# Mutating a nanobody against a CRM domain-containing protein

The target was a CRM domain-containing protein from an endosymbiont of Galathealinum brachiosum.

Target sequence: MPLSKPQMKHLVSLTHNLKAVIMIGQNGLTENILKELEIALDFHELVKIKIASGDKGTLNQIIEQLIHKTSAEKVKAIGKTLTLFRRNTQKPKIDLPKR

Starting nanobody, numbered sequentially along the chain: QVQLVESGGGLVQAGGTLKLSCAASGSSGEILLMAWYRQAPGKQRELVASIYYGGRKDYADSVKGRFTISKDNAENTLYLRMNSLKPEDTAVYYCKAVIYRSDRFEYYWGQGTQVTVSS

Co-folded model of the target and the binder:
Amino acid sequence: MPLSKPQMKHLVSLTHNLKAVIMIGQNGLTENILKELEIALDFHELVKIKIASGDKGTLNQIIEQLIHKTSAEKVKAIGKTLTLFRRNTQKPKIDLPKR
Amino acid sequence: QVQLVESGGGLVQAGGTLKLSCAASGSSGEILLMAWYRQAPGKQRELVASIYYGGRKDYADSVKGRFTISKDNAENTLYLRMNSLKPEDTAVYYCKAVIYRSDRFEYYWGQGTQVTVSS
């Protein structure tokens, strides 16, 4: 279910104090990194990722792959930092405003 | 420190059933994932099944329909029910837990339990 404008605004406001829990280095997106991201999204719902890509094209490809593989919503992408959100309907953690 | 103790391994005939258990004990933390891995002689350790914090379960294709992962949250015990066992399921089975503590992931492994499936 897509996020409403109030819900997205709320999530963006939360990104300011997030620490990155996933780091993607020169080896790019690996199966181990994807597994860790799945674990983090399932538990935290809102996850900050740092991507140490060498160029903008590679950065954008990694971001596209992450969103596609996880079905997460892009909340914020600034520089080499990406924040994703995916709701855990069984054990929600983040309170979202009404739609 | 989290300790993982596996049990339930053994020798079984092809077509048989085993139930593995993994008891988790130690200091508190949120368990983000528990999983079963296995390693046959001369092969790399491979994921068999996992259960996430939110209850999602994943299985390797080779065990789908035959193995069932479950967790008893009250006893902090992970299970693997293995039905229709085949000789190729022979391996040491390891329990893994991923814990979130102090703003980082911590990874814990059990010592393993041997499963041998004879024809």

Every structure and effect described here came from computational prediction, and none was measured.

## Round 1: Y53W and G54F

The Y53W/G54F variant was predicted to perform far worse against the target than the starting design. In the nanobody's CDR2, Tyr53 and Gly54 had both made backbone hydrogen bonds to target Asp42. Tyr53 had also lain against target Phe43 and Lys91, with a further backbone bond to the latter. The variant had no reliable binding pose, perhaps because the added bulk crowded this closely fitted loop.

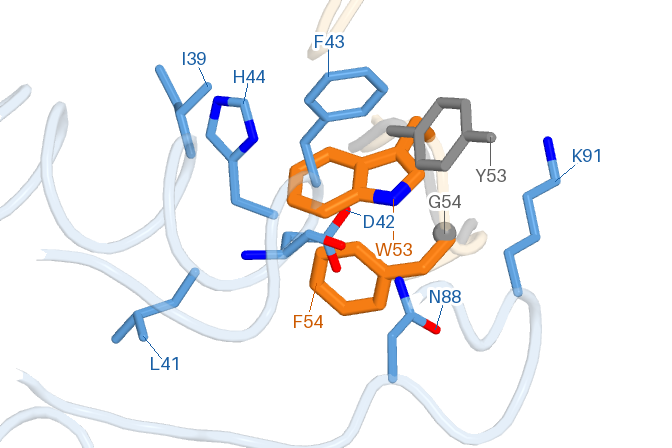
Y53W and G54F overlaid on the earlier pose near target Asp42, Phe43 and Lys91, with old side chains gray, new ones orange and target residues blue. Dashes in these pictures mark polar contacts in a single prediction; some don't hold up in repeat predictions, and the text doesn't count them.

## Round 2: E30I and Y52F

In the computational screen, E30I with Y52F weakened predicted binding sharply. Glu30 in CDR1 had touched target Phe43, while Tyr52 in CDR2 had hydrogen-bonded to target Lys35 and rested on Glu38, Ile39 and Asp42 of the same helix. Both mutations removed polar groups, but with no dependable complex to inspect, the loss could not be assigned to either.

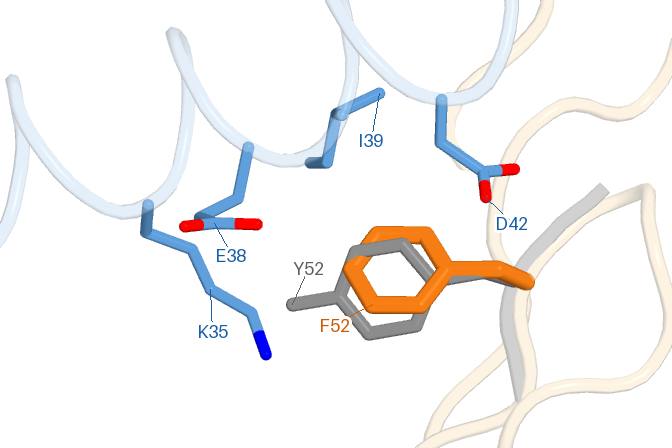
Y52F overlaid on the earlier pose beside target Lys35, Glu38, Ile39 and Asp42.

## Round 3: R56W and F105V

According to the model, R56W with F105V likely diminished binding a great deal. Arg56 in CDR2 had formed a salt bridge with target Glu38, despite sitting near the like charge of target Arg86. Phe105 in CDR3 had covered target Ala40. Giving up both a charge pair and a broad hydrophobic contact plausibly explained why no convincing pose emerged.

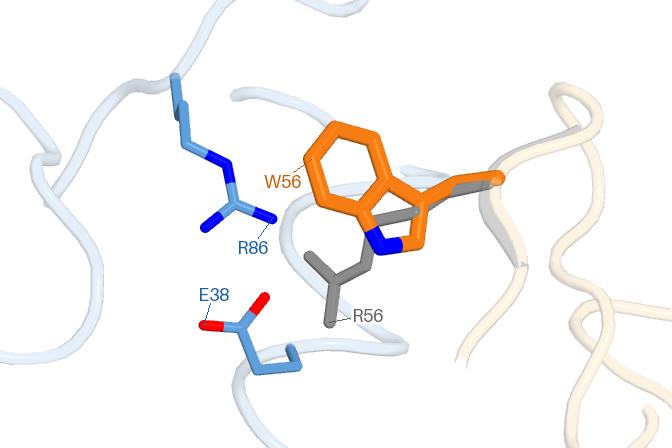
R56W overlaid on the earlier pose near target Glu38 and Arg86.

## Round 4: L32Y and V98M

With L32Y and V98M, the nanobody fared far worse in the prediction than the best design so far, still the starting one. Leu32 in CDR1 and Val98 in CDR3 had shared target Ile39, with Leu32 also reaching Phe43. The nanobody now shifted, putting Tyr32 against target Lys9 and Val12, and Met98 against target His16. Its Glu30, Leu33 and Ser50 lost their contacts too, suggesting that the larger pair did not fit the original site.

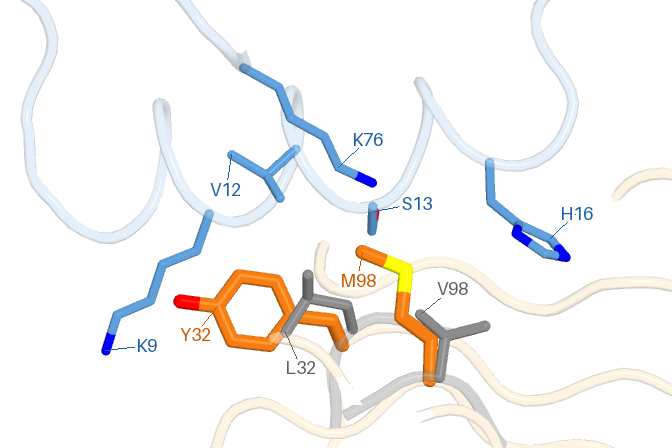
L32Y and V98M near target Lys9, Val12 and His16, with the old binder laid onto the new pose.

## Round 5: Y100M and Y107L

Y100M together with Y107L was predicted to weaken binding severely, and the model could not place the variant with confidence. Within CDR3, Tyr100 had leaned on target Phe43 and His44, and Tyr107 had hydrogen-bonded to target Glu36. Methionine offers no flat ring to set against aromatic residues, and leucine's side chain cannot hydrogen-bond, so either could have mattered.

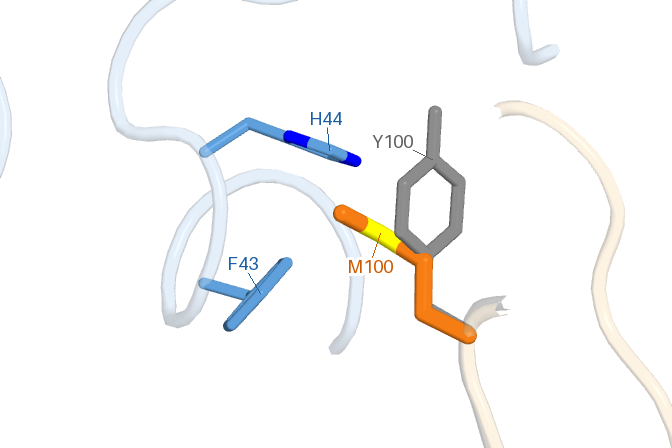
Y100M overlaid on the earlier pose next to target Phe43 and His44.

## Round 6: E30D and Y52W

From the modelling, E30D plus Y52W likely reduced binding greatly. Aspartate kept the charge of nanobody Glu30 but had less reach toward target Phe43. Tryptophan put a wider ring, without a hydroxyl, where Tyr52 had fitted among target Lys35, Glu38, Ile39 and Asp42. No trustworthy pose resulted, so a poor fit at either position remained an inference.

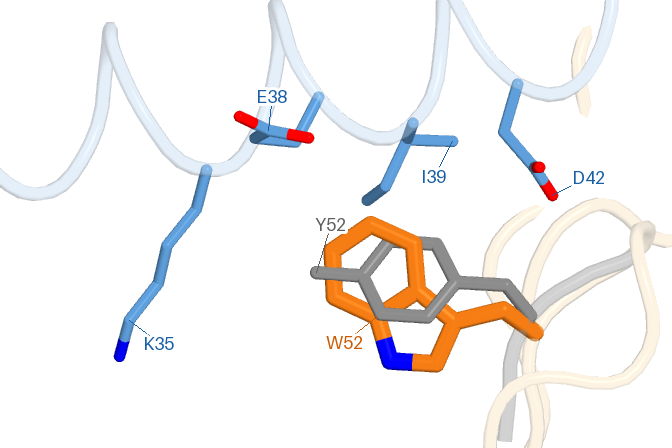
Y52W with target Lys35, Glu38, Ile39 and Asp42.

## Round 7: R56Y and Y100F

The R56Y/Y100F variant was computed to perform far below the best design so far and had no well-defined pose. Phenylalanine retained the ring that nanobody Tyr100 had laid on target Phe43 and His44, whereas tyrosine could not reproduce the salt bridge from Arg56 to target Glu38. As in round 3, the missing charge was a reasonable suspect, although Arg56 was never mutated alone.

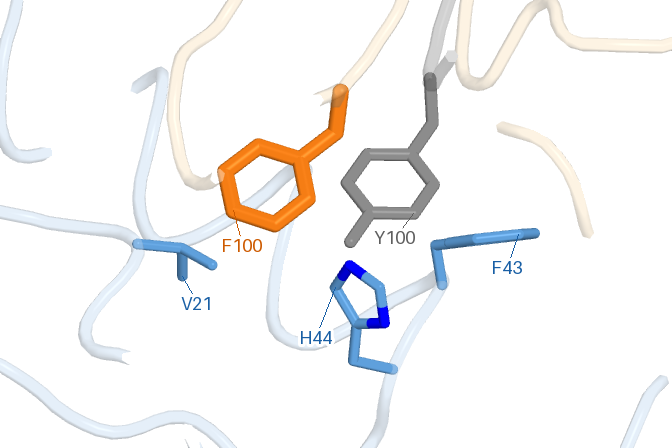
Y100F overlaid on the earlier pose near target Val21, Phe43 and His44.

## Round 8: L32Y and Y53M

In the screen, L32Y with Y53M caused a large drop in predicted binding, leaving the pose unresolved. Nanobody Leu32 and Tyr53 had both contacted target Phe43, with the leucine also on Ile39 and the tyrosine on Lys91. Tyrosine may have been too broad at position 32, consistent with round 4, but the loss of the ring at 53 could also have contributed.

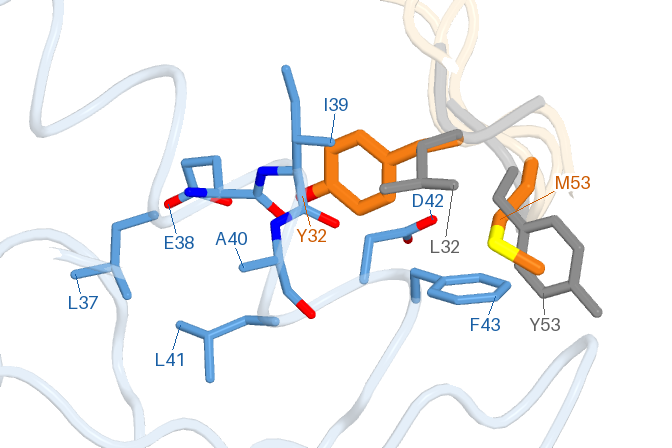
Y53M and L32Y overlaid on the earlier pose around target Ile39, Asp42 and Phe43.

## Round 9: Y52F and V98Y

The model indicated that Y52F with V98Y likely diminished binding. Phe52 kept the tyrosine's packing on target Glu38, Ile39 and Asp42 but lost its hydrogen bond to Lys35. Tyr98 stayed on target Ile39, as valine had, and extended to Lys35.

Elsewhere, the nanobody's Ser50 lost its bond to target Lys35, Tyr100 traded target Phe43 for Val21, and Phe105 moved from target Ala40 to Ile22 and Ile39. The larger residue at 98 may have nudged CDR3 aside. Since this variant held a pose, Y52F did not by itself account for round 2.

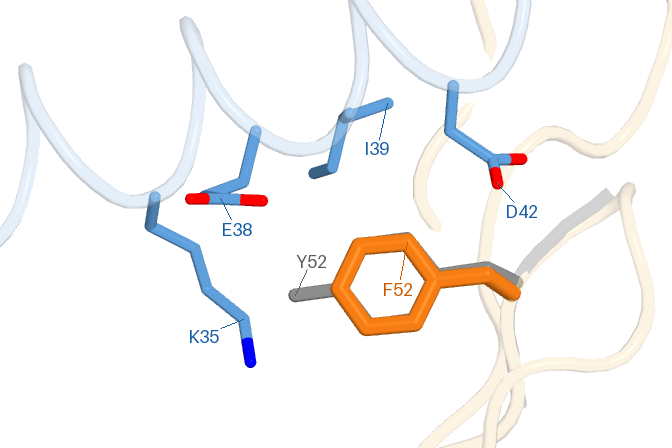
Y52F beside target Lys35, Glu38, Ile39 and Asp42.

## Round 10: L32N and S50R

Against the target, the L32N/S50R variant was expected to do far worse than the best design so far, and it yielded no credible pose. Asparagine put a polar amide where nanobody Leu32 had met the hydrophobic target residues Ile39 and Phe43. Arginine replaced CDR2's small Ser50, a hydrogen-bond partner of target Lys35, with a long side chain of the same charge as that lysine. Both looked chemically mismatched.

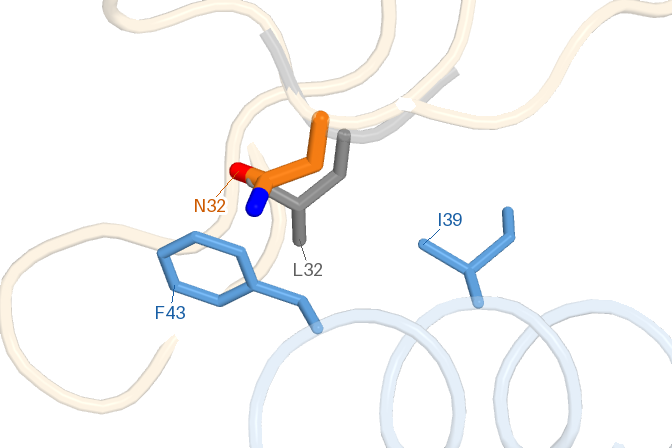
L32N overlaid on the earlier pose beside target Ile39 and Phe43.

## Round 11: L33Y and G54S

L33Y combined with G54S was predicted to strengthen binding. In CDR1, Tyr33 kept the leucine's contact with target Ile39 and also lay against Lys35. In CDR2, Ser54 preserved the backbone hydrogen bond to target Asp42 and added another through its hydroxyl, a small donor well suited to a carboxylate. These gains apparently outweighed the loss of the bond from nanobody Ser50 to target Lys35, though their separate contributions were unknown. Both mutations were carried forward.

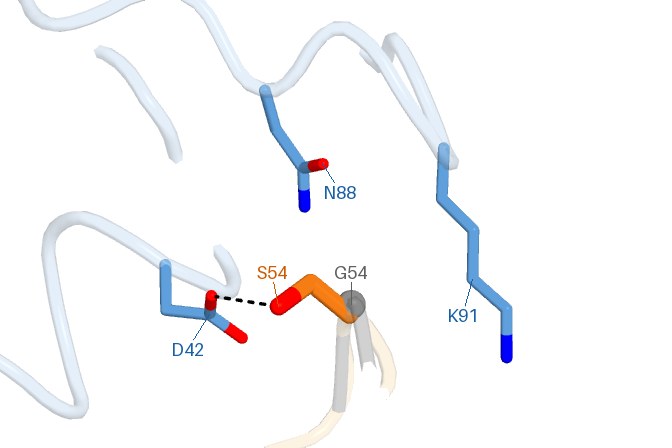
G54S near target Asp42, Asn88 and Lys91.

## Round 12: L32M and E106Q

Going by the model, adding L32M and E106Q likely enhanced binding. Met32 contacted target Ile39 and Phe43 just as leucine had, and CDR3 position 106 made no consistent target contact before or after. The new interactions were both with target Lys93, which formed a salt bridge to nanobody Glu30 and touched Tyr53. Flexible methionine might have let the loops settle differently, but the mutated residues' own contacts did not explain the gain. This pair was kept as well.

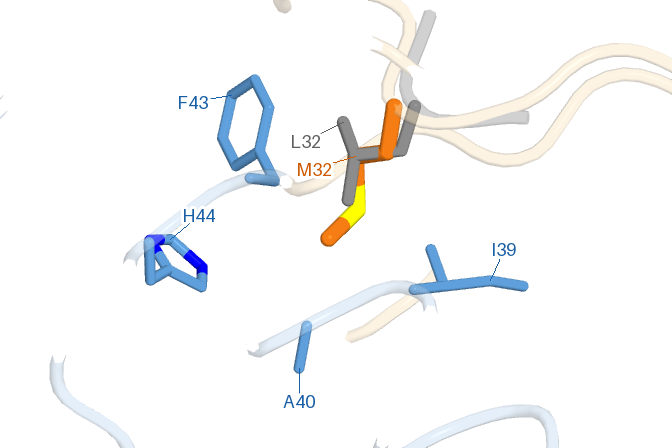
L32M among target Ile39, Ala40, Phe43 and His44.

## Round 13: Y100W

The Y100W variant outperformed the best design so far in the prediction. Trp100 retained the tyrosine's contacts with target Phe43 and His44 and added Val21 in a neighboring target loop, while nanobody Asp103 lost touch with target Lys19. The larger ring probably covered this partly hydrophobic patch more fully. As the only mutation in the round, it could be credited with the gain, and it was retained.

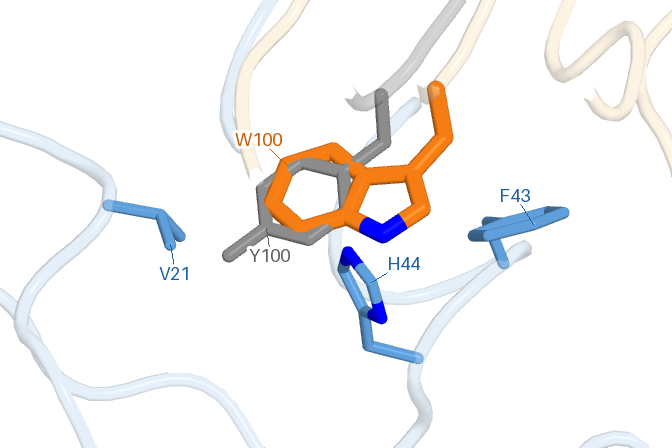
Y100W with target Val21, Phe43 and His44.

## Round 14: Y53I and F105Y

In the screen, Y53I with F105Y lowered predicted binding drastically. Ile53 still touched target Phe43 and Lys91 and now packed against Asp42, but of the tyrosine's two backbone hydrogen bonds it kept only the one to Asp42. Nanobody Phe105 had by now been resting on target Ile22, Glu36 and Ala40, whereas Tyr105 touched only Val21. That largely nonpolar spot may have had no room for a hydroxyl, although both positions lost interactions.

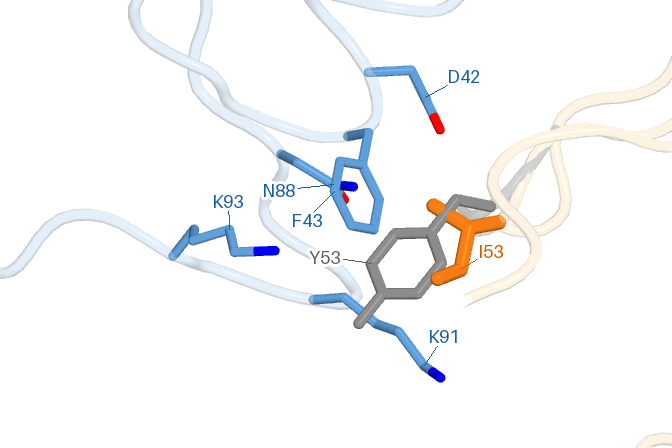
Y53I near target Asp42, Phe43, Lys91 and Lys93.

## Round 15: M32L and W100Y

The model suggested that M32L with W100Y, both returns to starting residues, likely reduced binding. Leu32 kept methionine's contacts with target Ile39 and Phe43, and Tyr100 stayed on target Phe43 and His44 but no longer reached Val21. The salt bridge from nanobody Glu30 to target Lys93 also disappeared. This agreed with round 13 and tentatively linked that bridge to Met32, since Gln106 was still present.

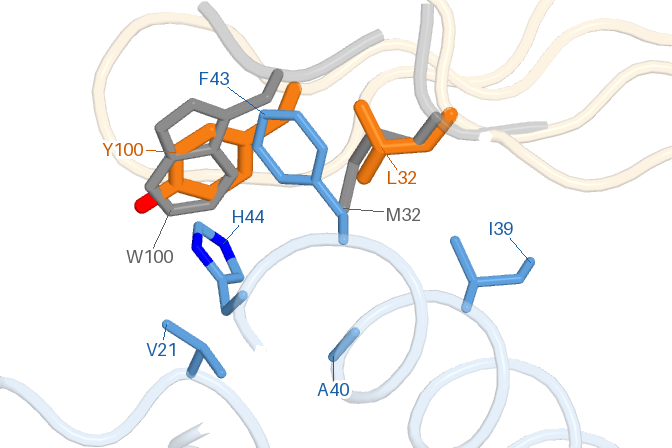
W100Y and M32L near target Val21, Ile39, Phe43 and His44.

## Round 16: S54D

The S54D variant was predicted to perform far worse than the best design so far, with no reliable pose. Nanobody Ser54 had hydrogen-bonded to target Asp42 through both backbone and side chain. Aspartate removed the hydroxyl donor and set one negative charge beside another, making repulsion the likely cause of this single mutation's effect.

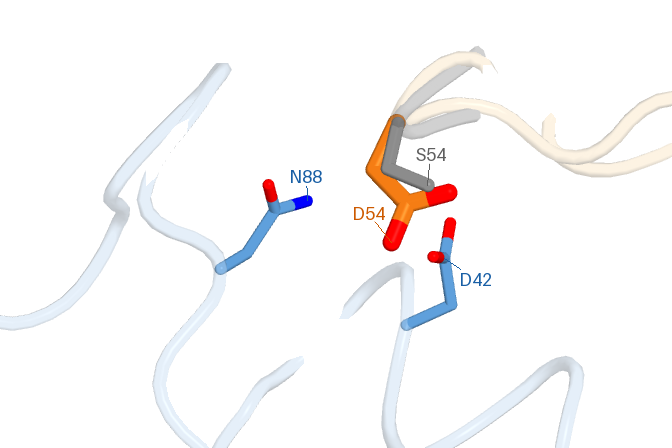
S54D overlaid on the earlier pose near target Asp42 and Asn88.

## Round 17: Y52P

Y52P was computed to weaken binding heavily, and the model found no placement it could trust. In the best design so far, nanobody Tyr52 no longer hydrogen-bonded to target Lys35 but still lay across Glu38, Ile39 and Asp42. Proline removed that broad ring and restricted the backbone, possibly distorting the CDR2 stretch that held target Asp42.

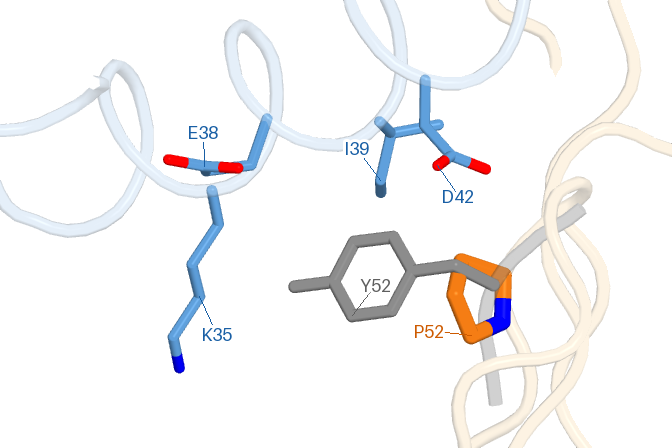
Y52P beside target Lys35, Glu38, Ile39 and Asp42.

## Round 18: Y53V and Y107E

By the model's account, Y53V with Y107E likely diminished binding by a wide margin, and the pose became uncertain. Valine offered much less surface than nanobody Tyr53 had presented to target Phe43 and Lys91. Glutamate replaced the hydrogen bond from Tyr107 to target Glu36 with a potential charge repulsion. Either change could have been responsible.

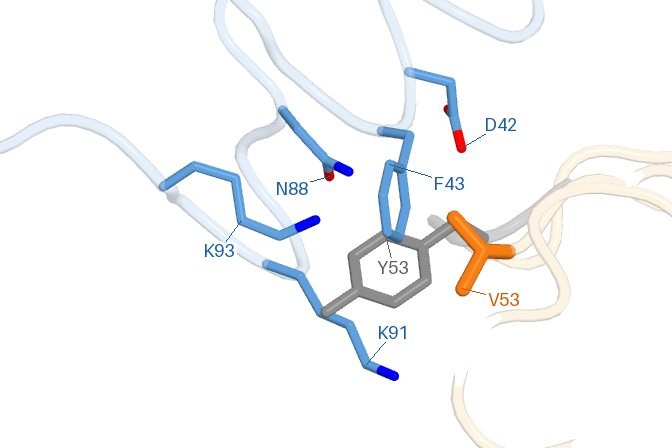
Y53V near target Asp42, Phe43, Lys91 and Lys93.

## The best design and what the predictions favored

The round 13 design was the best overall, carrying L32M, L33Y, G54S, Y100W and E106Q. It had a confidently modelled interface and was predicted to bind far better than the starting nanobody.

Final sequence: QVQLVESGGGLVQAGGTLKLSCAASGSSGEIMYMAWYRQAPGKQRELVASIYYSGRKDYADSVKGRFTISKDNAENTLYLRMNSLKPEDTAVYYCKAVIWRSDRFQYYWGQGTQVTVSS

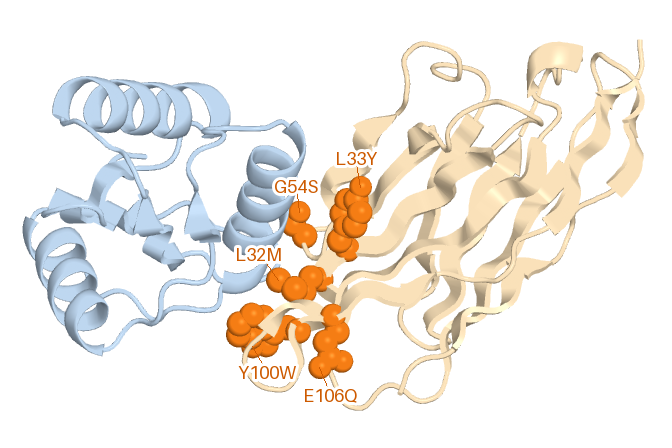
The final complex, with the target pale blue, the nanobody pale orange and side chains that differ from the start as orange spheres.

The predictions favored hydrophobic cover for the target helix around Ile39 and Phe43. Nanobody Met32, Tyr33, Tyr52 and Val98 surrounded Ile39, while Met32, Tyr53 and Trp100 met Phe43. Tryptophan at 100 had the clearest support, extending that cover to target Val21. Phe105 supplied a nonpolar ring over target Ile22 and Ala40.

Around that patch, the preferred design gave the target's charged residues complementary partners. Target Asp42 took hydrogen bonds from the CDR2 backbone and the small Ser54 hydroxyl. Nanobody Arg56 paired with target Glu38 and Glu30 with target Lys93, while Tyr107 hydrogen-bonded to target Glu36 and Tyr33, in the final model, to target Lys35.

The clearest things to avoid in the nanobody were a negative charge at 54 and proline at 52. Evidence from paired mutations argued more tentatively against bulk at 54 or 98, tyrosine or asparagine at 32, arginine at 50, and replacing Tyr53, Arg56, Phe105 or Tyr107.